Q: The target is a nuclear transport factor 2 family protein from Actinomycetes.

Target sequence: MAETATEDTRQCARRYFEAWTTGDTATAGAALHPDFQFSAGDMQIDGRDAFLSAGAFPRDAVVTMVAEAYEGGVAFQMYDATLDGRTARIVEQLAVKDGLIVRSTFVTDMASFLALTGR

Starting nanobody, numbered sequentially along the chain: EVQLVESGGGLVQAGGSLRLSCVASGIDSNSNWAAWYRQPPGNERDWVATIFANKPYYADSVKGRFTVSRDNAKNTLYLQMNSLEPEDTATYYCWDGKYDIWGQGTLVTVSS

Modelled complex:
């Protein structure tokens, strides 16, 4: 049962990663639970629709998976976003329940990440 | 069609203040992610300040002197710049993260 939950989580998280990194916002949005919660430090966005309206990850950034791990209903994805020679490393923890992502915890150096956006 | 238009730039003496405005038109909802950047003469564009999900973030060089804010009813992003220094001389651009678009820029010149 734990192995099945882990595999389901991996498939869900990988589908989500592929969708948003290739600009497939419909597929990425469909992976999120309606009550999805996003957090980065003390910042929080409550609700899938609010999150999807918040804006896009920098469209011209090259995103490269560095490491990934999956256990039960939790995914960890470490990736680098590079734009114009600047790189921010992100770790995103995803909580998956019943095939949908219910929470994302986004960990990065916010100044480095925000310096990428808008280039 | 979404457009961003900056205004409020000009010539100001060191120690002075300016407020920049960035008006967004053609939007269907307010962005949770908007920012100010600046490009000093002959230099690369640098991040200045961001509002992300109603939280402000600042580059170290402007923290305590600049304040970013937004009036959602007017679809306007503001940058209040106090205690201006000659090093703040730049063209200031606004950026909207929902649409990944830029304004035309407004020039700020700070004289000693």
């Amino acid at each position: 049962m734990a192995e099945t939950a882990t595999e389901d989580t991996r498939q869900c998280a990988r589908r989500y990663f592929e969708a948003w990194t290739t600009g497939d916002t419909a597929t990425a949005g469909a992976a999120l639970h309606p009550d999805f919660q996003f957090s980065a430090g003390d910042m929080q966005i409550d609700g899938r629709d609010a999150f999807l309206s918040a804006g896009a990850f920098p469209r011209d950034a090259v995103v490269t998976m560095v490491a990934e791990a999956y256990e039960g209903g939790v995914a960890f994805q470490m990736y680098d976003a590079t734009l114009d020679g600047r790189t921010a490393r992100i770790v995103e923890q995803l909580a998956v329940k019943d095939g949908l992502i219910v929470r994302s915890t986004f960990v990065t150096d916010m100044a480095s990440f925000l310096a990428l956006t808008g280039r | 069609e979404v457009q961003l238009v900056e205004s409020g730039g000009g010539l100001v003496q060191a120690g002075g203040s300016l407020r920049l405005s960035c008006v967004a038109s053609g939007i269907d909802s307010n962005s949770n992610w908007a920012a100010w950047y600046r490009q000093p003469p002959g230099n690369e564009r640098d991040w200045v300040a961001t509002i992300f999900a109603n939280k402000p973030y600042y580059a170290d060089s402007v923290k305590g002197r600049f304040t970013v804010s937004r009036d959602n009813a007017k679809n306007t992003l503001y940058l209040q710049m106090n205690s201006l220094e000659p090093e703040d001389t730049a063209t200031y651009y606004c950026w909207d993260g929902k649409y990944d678009i830029w304004g035309q820029g407004t020039l700020v010149t700070v004289s000693s």

A: All structures and changes in binding described here are computed, not measured.

Q: Is the target predicted to be bound less tightly after Lys55→His/Gly97→Ala in the nanobody?

A: No, more tightly. In CDR2, Lys55 touches the target's Met43, while histidine reaches both Met43 and Asp42, perhaps because its polar ring suits this mix of greasy and acidic neighbours. In CDR3, Gly97 has a backbone hydrogen bond to the target's Ala56, but alanine makes no lasting contact. Neither replacement can take the credit alone, and both enter the baseline, the best design so far.

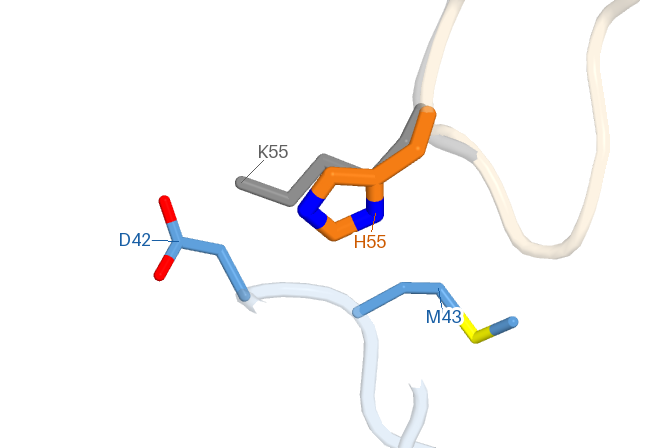
Lys55→His beside the target's Asp42 and Met43, with the old side chain gray, the new one orange and target residues blue. Dashes in these pictures mark polar contacts in a single prediction; the text follows the consensus of the predictions, so the two can differ.

Q: Comment on whether Ala53→Asp/Tyr57→Phe favours or disfavours predicted binding.

A: It strongly disfavours it, and the complex cannot be modelled reliably. In the baseline's CDR2, Ala53 rests against the target's Met43 and Ile45, and Tyr57 against its Met110 and Leu114. Aspartate would bring a charge to hydrophobic neighbours, and phenylalanine removes a hydroxyl. Either could matter, and neither is kept.

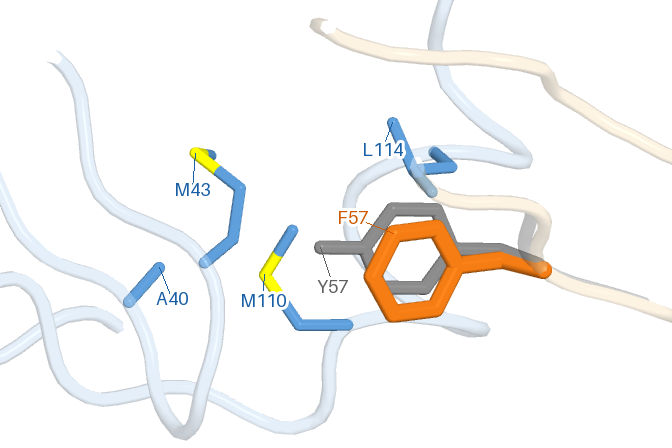
Tyr57→Phe overlaid on the baseline pose, near the target's Met43, Met110 and Leu114.

Q: Does Thr50→Val/Tyr57→Pro weaken modelled binding?

A: Yes, greatly, leaving no dependable binding arrangement. Both original CDR2 residues touch the target's Leu114, and Tyr57 also covers Met110. Valine keeps threonine's shape without its hydroxyl, whereas proline removes the aromatic ring and constrains the backbone. Proline seems the likelier cause, but the two are not separated. The baseline stands.

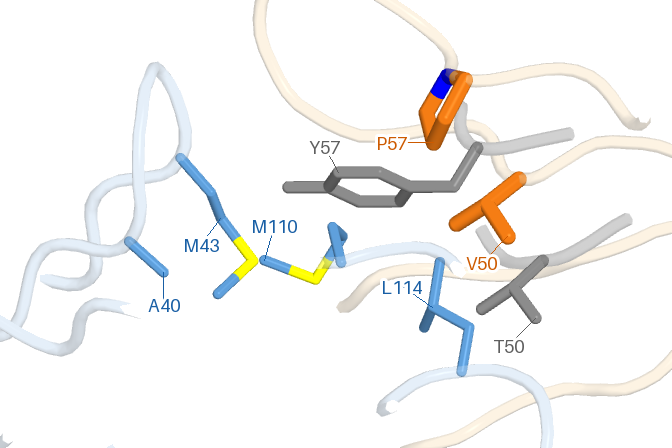
Thr50→Val/Tyr57→Pro near the target's Met110 and Leu114.

Q: Is the Trp33→Tyr/Phe52→Leu/Asp100→Arg variant predicted to bind worse than the baseline?

A: No, better, and it becomes the baseline. In CDR1, Trp33 lies against the target's Gly55, Ala56, Phe113, Leu114 and Thr117. Tyrosine gives up Gly55 and Phe113, but adds Ala54 and a hydrogen bond to Thr117. Leu52 in CDR2 keeps phenylalanine's contact with the target's Met43 and loses Ile45. In CDR3, Arg100 still touches the target's Arg59, but exchanges a salt bridge for neighbouring positive charges. The new hydrogen bond may help offset that, though the individual effects are unknown.

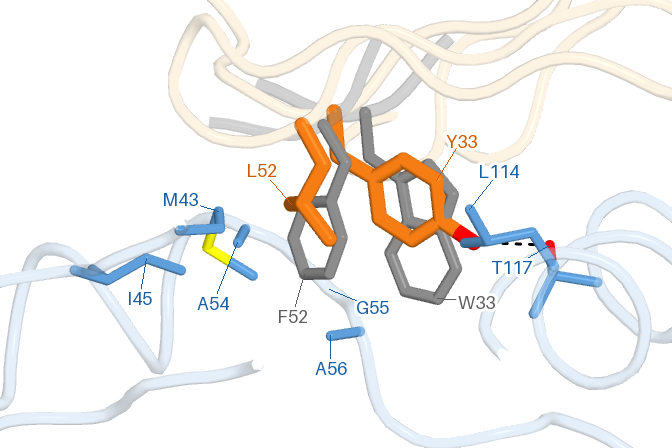
Trp33→Tyr/Phe52→Leu among the target's Met43, Ala56, Leu114 and Thr117.

Q: What is the predicted verdict on Leu52→Asn/Arg100→Phe?

A: Highly detrimental, with no trustworthy model of the complex. Asparagine puts a polar amide where Leu52 meets the target's Met43, plausibly spoiling a hydrophobic contact. Phenylalanine removes the like-charge pairing with the target's Arg59, but any relief is not enough. Both are discarded.

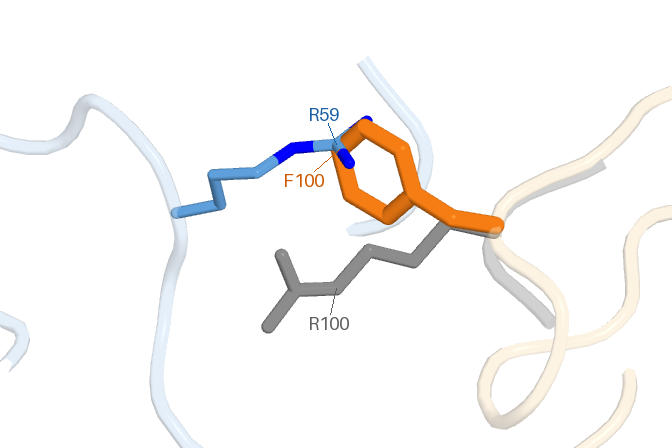
Arg100→Phe overlaid on the baseline pose, beside the target's Arg59.

Q: Is the target expected to be bound less tightly after Tyr33→Phe/Ala53→Pro?

A: Yes, much less tightly. Phe33 still meets the target's Ala56, Leu114 and Thr117, but loses Ala54 and the hydrogen bond to Thr117. Pro53 retains the target's Met43 and loses Ile45. The binder's Arg100 gains a hydrogen bond to the backbone of the target's Phe57, without rescuing the design. The missing hydroxyl or a constrained CDR2 could be responsible, and the baseline stays.

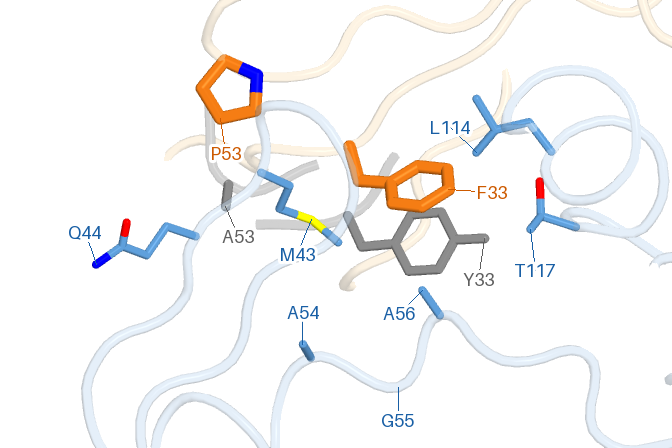
Tyr33→Phe/Ala53→Pro near the target's Met43, Ala54, Leu114 and Thr117.

Q: Comment on whether Tyr33→Trp/His55→Tyr favours or disfavours computed binding.

A: It disfavours it. Trp33 keeps tyrosine's neighbours and adds the target's Gly55, but loses the hydrogen bond to Thr117. Tyr55 keeps histidine's contacts with the target's Asp42 and Met43 and adds a hydrogen bond to the Asp42 backbone. The binder's Glu44 also gains a salt bridge to the target's Arg86. These gains leave the outcome hard to explain, unless the Thr117 bond is especially valuable. Neither replacement is kept.

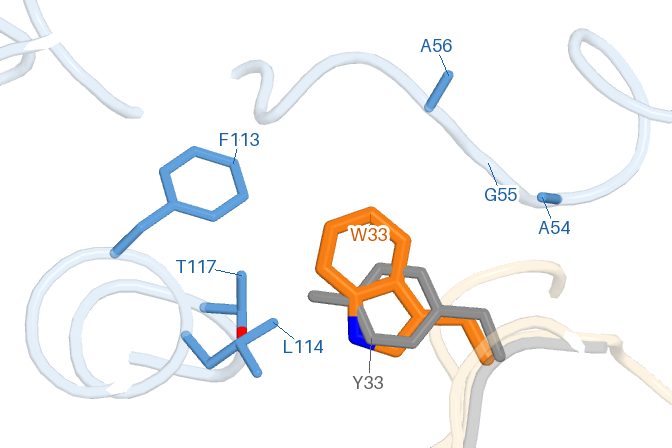
Tyr33→Trp beside the target's Gly55, Ala56, Leu114 and Thr117.

Q: Does Tyr33→Trp/Leu52→Pro/His55→Gln weaken predicted binding?

A: Yes, severely, and the nanobody's placement becomes uncertain. The design removes the hydroxyl that bonds to the target's Thr117 and alters two CDR2 residues touching its Met43. Trp33 is compatible with a well-defined complex in earlier designs, so suspicion falls more on glutamine or on proline, which could distort the loop. The baseline is unchanged.

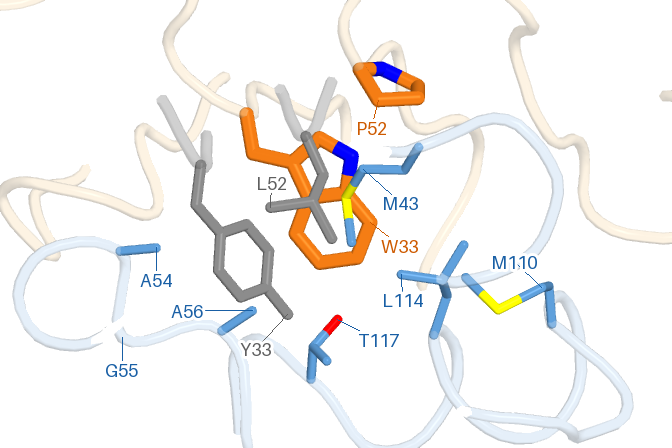
Tyr33→Trp/Leu52→Pro near the target's Met43, Ala56, Leu114 and Thr117.

Q: Is the Asn32→Leu/Arg100→Asp variant worse at binding than the baseline in the predictions?

A: No, it's better, and both replacements are carried forward. In CDR1, Asn32 touches the target's Ala54, while leucine spans Ala50 and Ala54, a nonpolar match for their methyl groups. Asp100 restores the salt bridge to the target's Arg59 in place of like charges. Nearby, the backbone of the binder's Ala97 gains a hydrogen bond to Arg59, and its Lys98 meets the target's Ser53. Both replacements make chemical sense, but their shares cannot be separated.

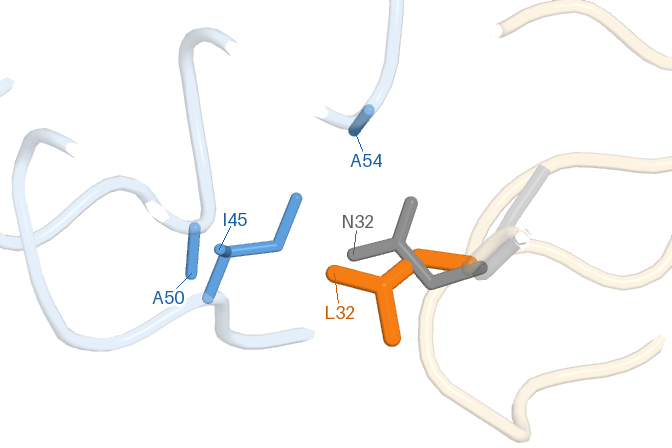
Asn32→Leu beside the target's Ile45, Ala50 and Ala54.

Q: What verdict do the predictions give on Thr50→Val/Tyr57→Met?

A: Strongly detrimental, with no convincing bound arrangement. Methionine is hydrophobic, but may not reproduce the flat face that Tyr57 presents to the target's Met110 and Leu114. Val50, at another contact with Leu114, again comes with a change at position 57, so its own effect is unknown. The baseline stands.

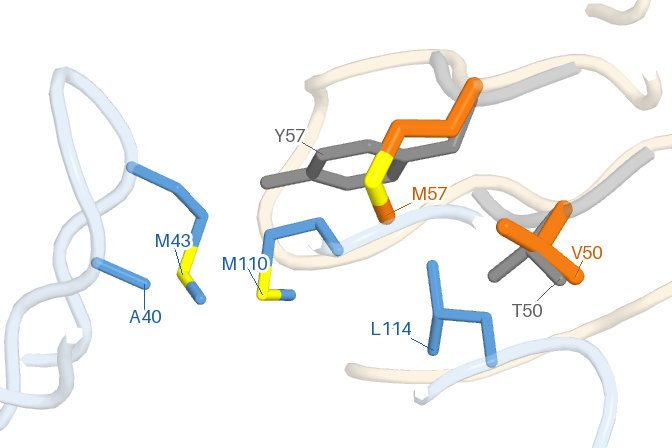
Thr50→Val/Tyr57→Met overlaid on the baseline pose, near the target's Met110 and Leu114.

Q: Will modelled binding be less tight after Tyr33→Trp/Ala97→Gly/Asp100→Gly?

A: Yes, less tight. Trp33 touches the target's Ala54, Gly55, Leu114 and Thr117, but lacks tyrosine's Ala56 contact and hydrogen bond to Thr117. Gly97 loses the backbone bond to the target's Arg59 and only grazes Ala54, Gly55 and Ala56. Gly100 gives up the salt bridge and makes no persistent contact. Losing these polar anchors probably costs more than the larger ring supplies, and nothing is kept.

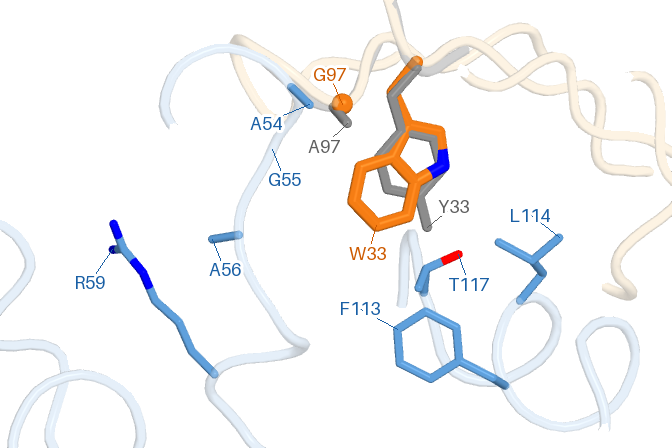
Tyr33→Trp/Ala97→Gly near the target's Ala54, Gly55, Arg59 and Thr117.

Q: Comment on whether Ser31→Gly/Tyr57→Glu is expected to favour or disfavour binding.

A: It heavily disfavours it, and no reliable complex emerges. Ser31 in CDR1 has no stable contact to lose, though glycine could loosen the loop. Glutamate puts a charge where Tyr57 covers the target's hydrophobic Met110 and Leu114, which seems the greater problem. The baseline stays.

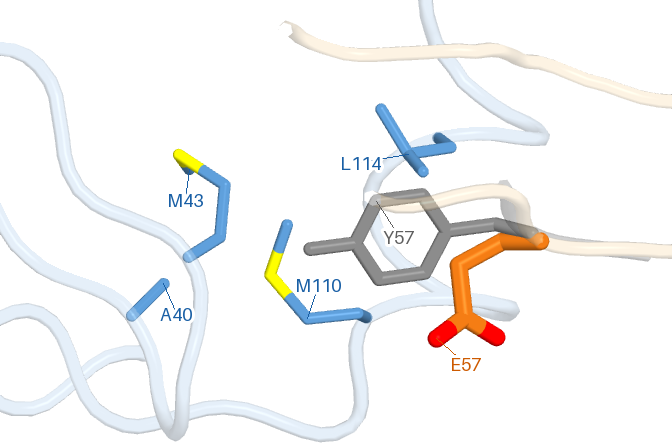
Tyr57→Glu overlaid on the baseline pose, near the target's Met110 and Leu114.

Q: Does Tyr57→Ile/Ala97→Leu/Asp100→Leu weaken computed binding?

A: Yes, sharply, leaving the binding position unresolved. Isoleucine replaces the ring over the target's Met110 and Leu114. Leu97 adds bulk where the binder's backbone bonds to the target's Arg59, and Leu100 cannot form the salt bridge. Hydrophobicity alone seems no substitute for shape and charge, and all three are dropped.

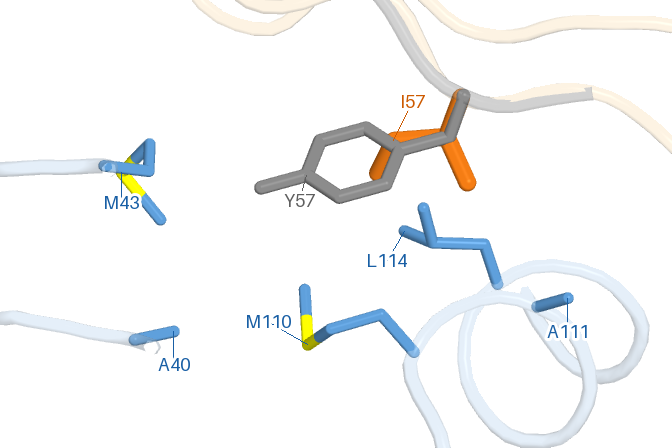
Tyr57→Ile overlaid on the baseline pose, near the target's Met110, Ala111 and Leu114.

Q: Is the Leu32→Phe/Tyr33→Ser variant a worse predicted binder than the baseline?

A: Yes, far worse, and its placement cannot be trusted. Phenylalanine may crowd the target's Ala50 and Ala54, where Leu32 sits. Serine keeps a hydroxyl, but is probably too short to copy Tyr33 in both touching the target's Ala56 and Leu114 and bonding to Thr117. The baseline holds.

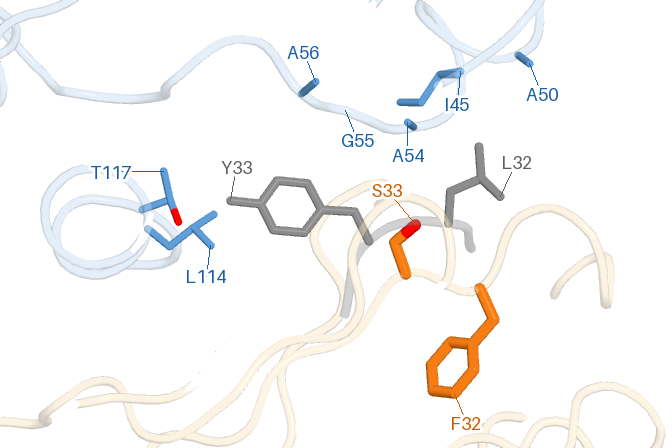
Leu32→Phe/Tyr33→Ser overlaid on the baseline pose, near the target's Ala50, Ala54, Leu114 and Thr117.

Q: What is the computed verdict on Tyr33→Leu/His55→Lys/Ala97→Gly?

A: Detrimental. Leu33 retains the target's Ala56 but loses Leu114 and the bond to Thr117. Gly97 loses the bond to the target's Arg59 and merely brushes Ala54 and Gly55, while the binder's Lys98 leaves Ser53. Lys55 keeps the target's Met43 and adds a salt bridge to Asp42, and Leu32 picks up the target's Ile45. The losses apparently outweigh these gains, so the baseline stays.

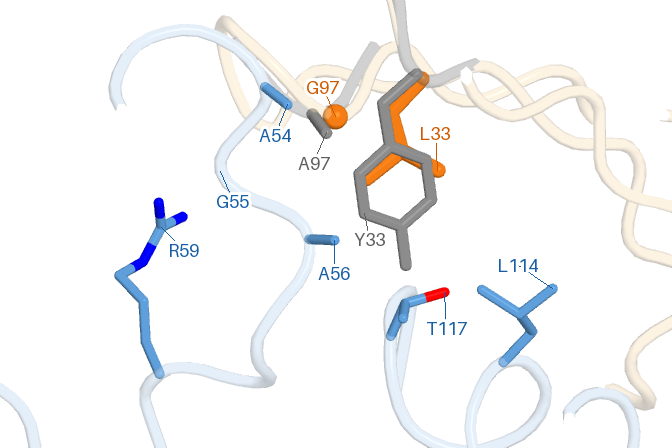
Tyr33→Leu/Ala97→Gly near the target's Ala56, Arg59, Leu114 and Thr117.

Q: Is the target predicted to be held less tightly after Ser31→Trp/Ala97→Ile?

A: Yes, far less tightly, with no dependable model of the pair. Tryptophan adds a large ring at a position with no regular target contact. Branched isoleucine could disturb the backbone bond from Ala97 to the target's Arg59. Crowding at either site is plausible, and neither replacement is kept.

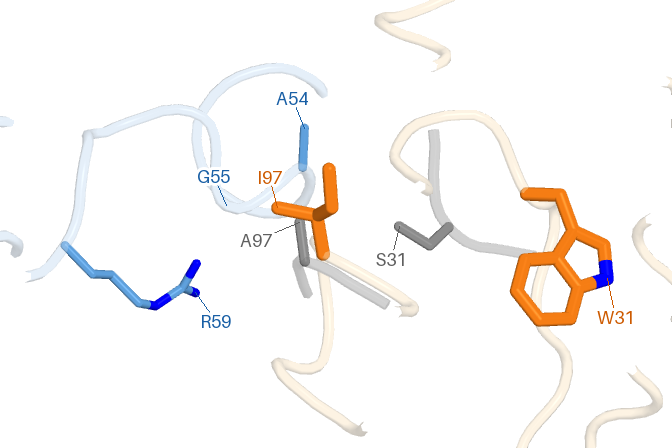
Ser31→Trp/Ala97→Ile overlaid on the baseline pose, near the target's Ala54, Gly55 and Arg59.

Q: Comment on whether Leu52→His/Asp100→Gly favours or disfavours modelled binding.

A: It strongly disfavours it, and the complex becomes ill-defined. Gly100 removes the salt bridge to the target's Arg59, though an earlier design with it still has a defined interface. That hints at His52, which like asparagine brings polarity against the target's Met43. The baseline is retained.

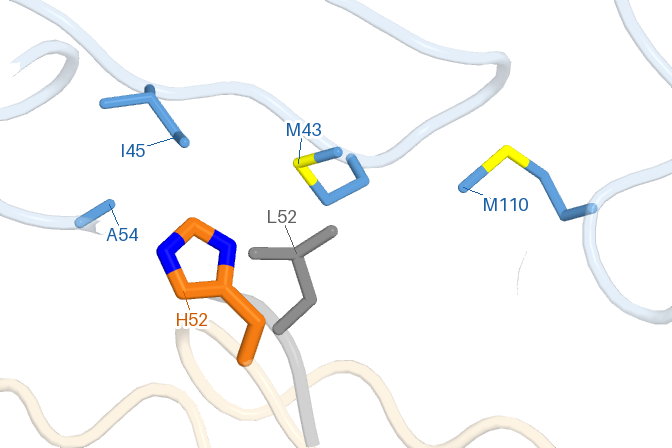
Leu52→His overlaid on the baseline pose, near the target's Met43, Ile45 and Met110.

Q: Is Ser31→Leu/Ala53→His expected to weaken binding?

A: Yes, greatly, with no credible bound arrangement. Ser31 has no lasting target contact, so contacts say little about leucine there. Ala53 sits against the target's Met43, where histidine may be too large or too polar. Neither is carried forward.

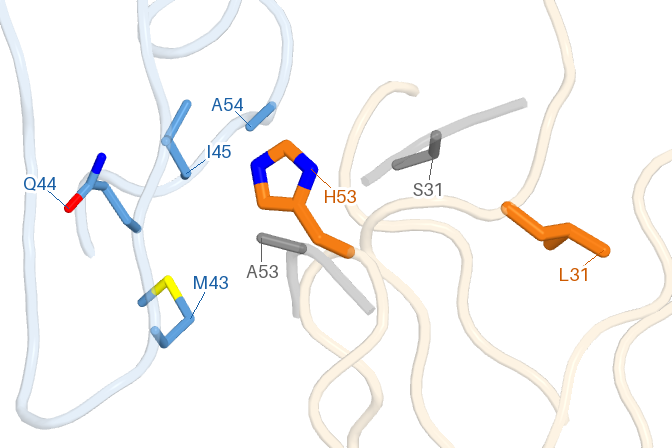
Ser31→Leu/Ala53→His overlaid on the baseline pose, near the target's Met43, Gln44 and Ile45.

Q: Is the Tyr57→Lys/Lys98→Val variant predicted to be worse at binding than the baseline?

A: Yes, much worse, and the complex cannot be placed reliably. Lysine substitutes a flexible, charged chain for the ring on the target's Met110 and Leu114, while the shorter Val98 may not reach the target's Ser53. Either could contribute, and the baseline stands.

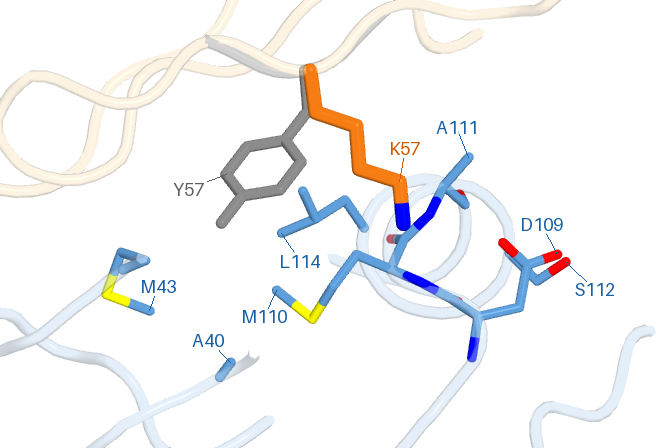
Tyr57→Lys overlaid on the baseline pose, near the target's Asp109, Met110 and Leu114.

Q: Which design comes out best overall?

A: The one carrying Asn32→Leu/Trp33→Tyr/Phe52→Leu/Lys55→His/Gly97→Ala, with Asp100 back as it starts. It is predicted to bind far better than the starting nanobody, through a confidently modelled interface.

Its sequence: EVQLVESGGGLVQAGGSLRLSCVASGIDSNSLYAAWYRQPPGNERDWVATILANHPYYADSVKGRFTVSRDNAKNTLYLQMNSLEPEDTATYYCWDAKYDIWGQGTLVTVSS

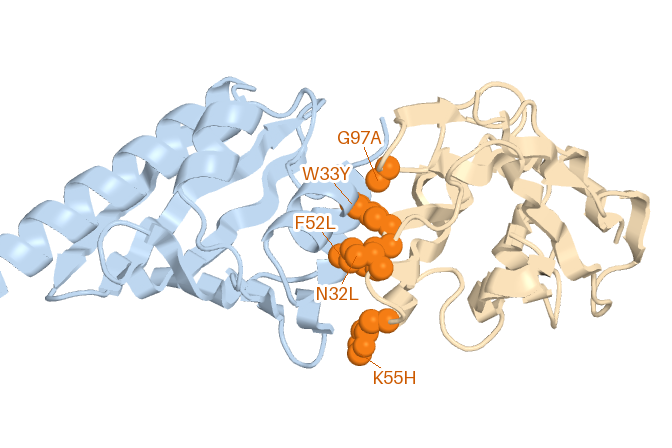
The whole final complex, with the target pale blue, the binder pale orange and side chains that differ from the start as orange spheres.

Q: What does this target want from a binder?

A: The predictions favour hydrophobic cover with a few well-placed polar anchors, though replacements always come in groups, so single-position preferences are inferences. Around the target's Leu114, they favour Tyr33, which also bonds to Thr117, and Tyr57, which also covers Met110, alongside Thr50. Every design replacing either tyrosine fares worse, even with phenylalanine.

The target's Met43 suits nonpolar Leu52 and small Ala53, with His55 alongside, and its Ala50 and Ala54 suit Leu32. Its Arg59 suits an acid at binder position 100 and a backbone hydrogen bond from Ala97, while Lys98 meets its Ser53. The unchanged framework contributes too: Trp47 lies on the target's Ala111, Leu114 and Ala115, Tyr37 bonds to the Thr117 backbone, Arg45 bonds to Arg119, and Trp95 and Trp102 rest against Gly118.

The predictions argue against prolines in CDR2, polar side chains at binder positions 52 and 53, charges at 57 and extra bulk at 31 or 97. An added hydrogen bond or salt bridge need not improve predicted binding when existing anchors are lost.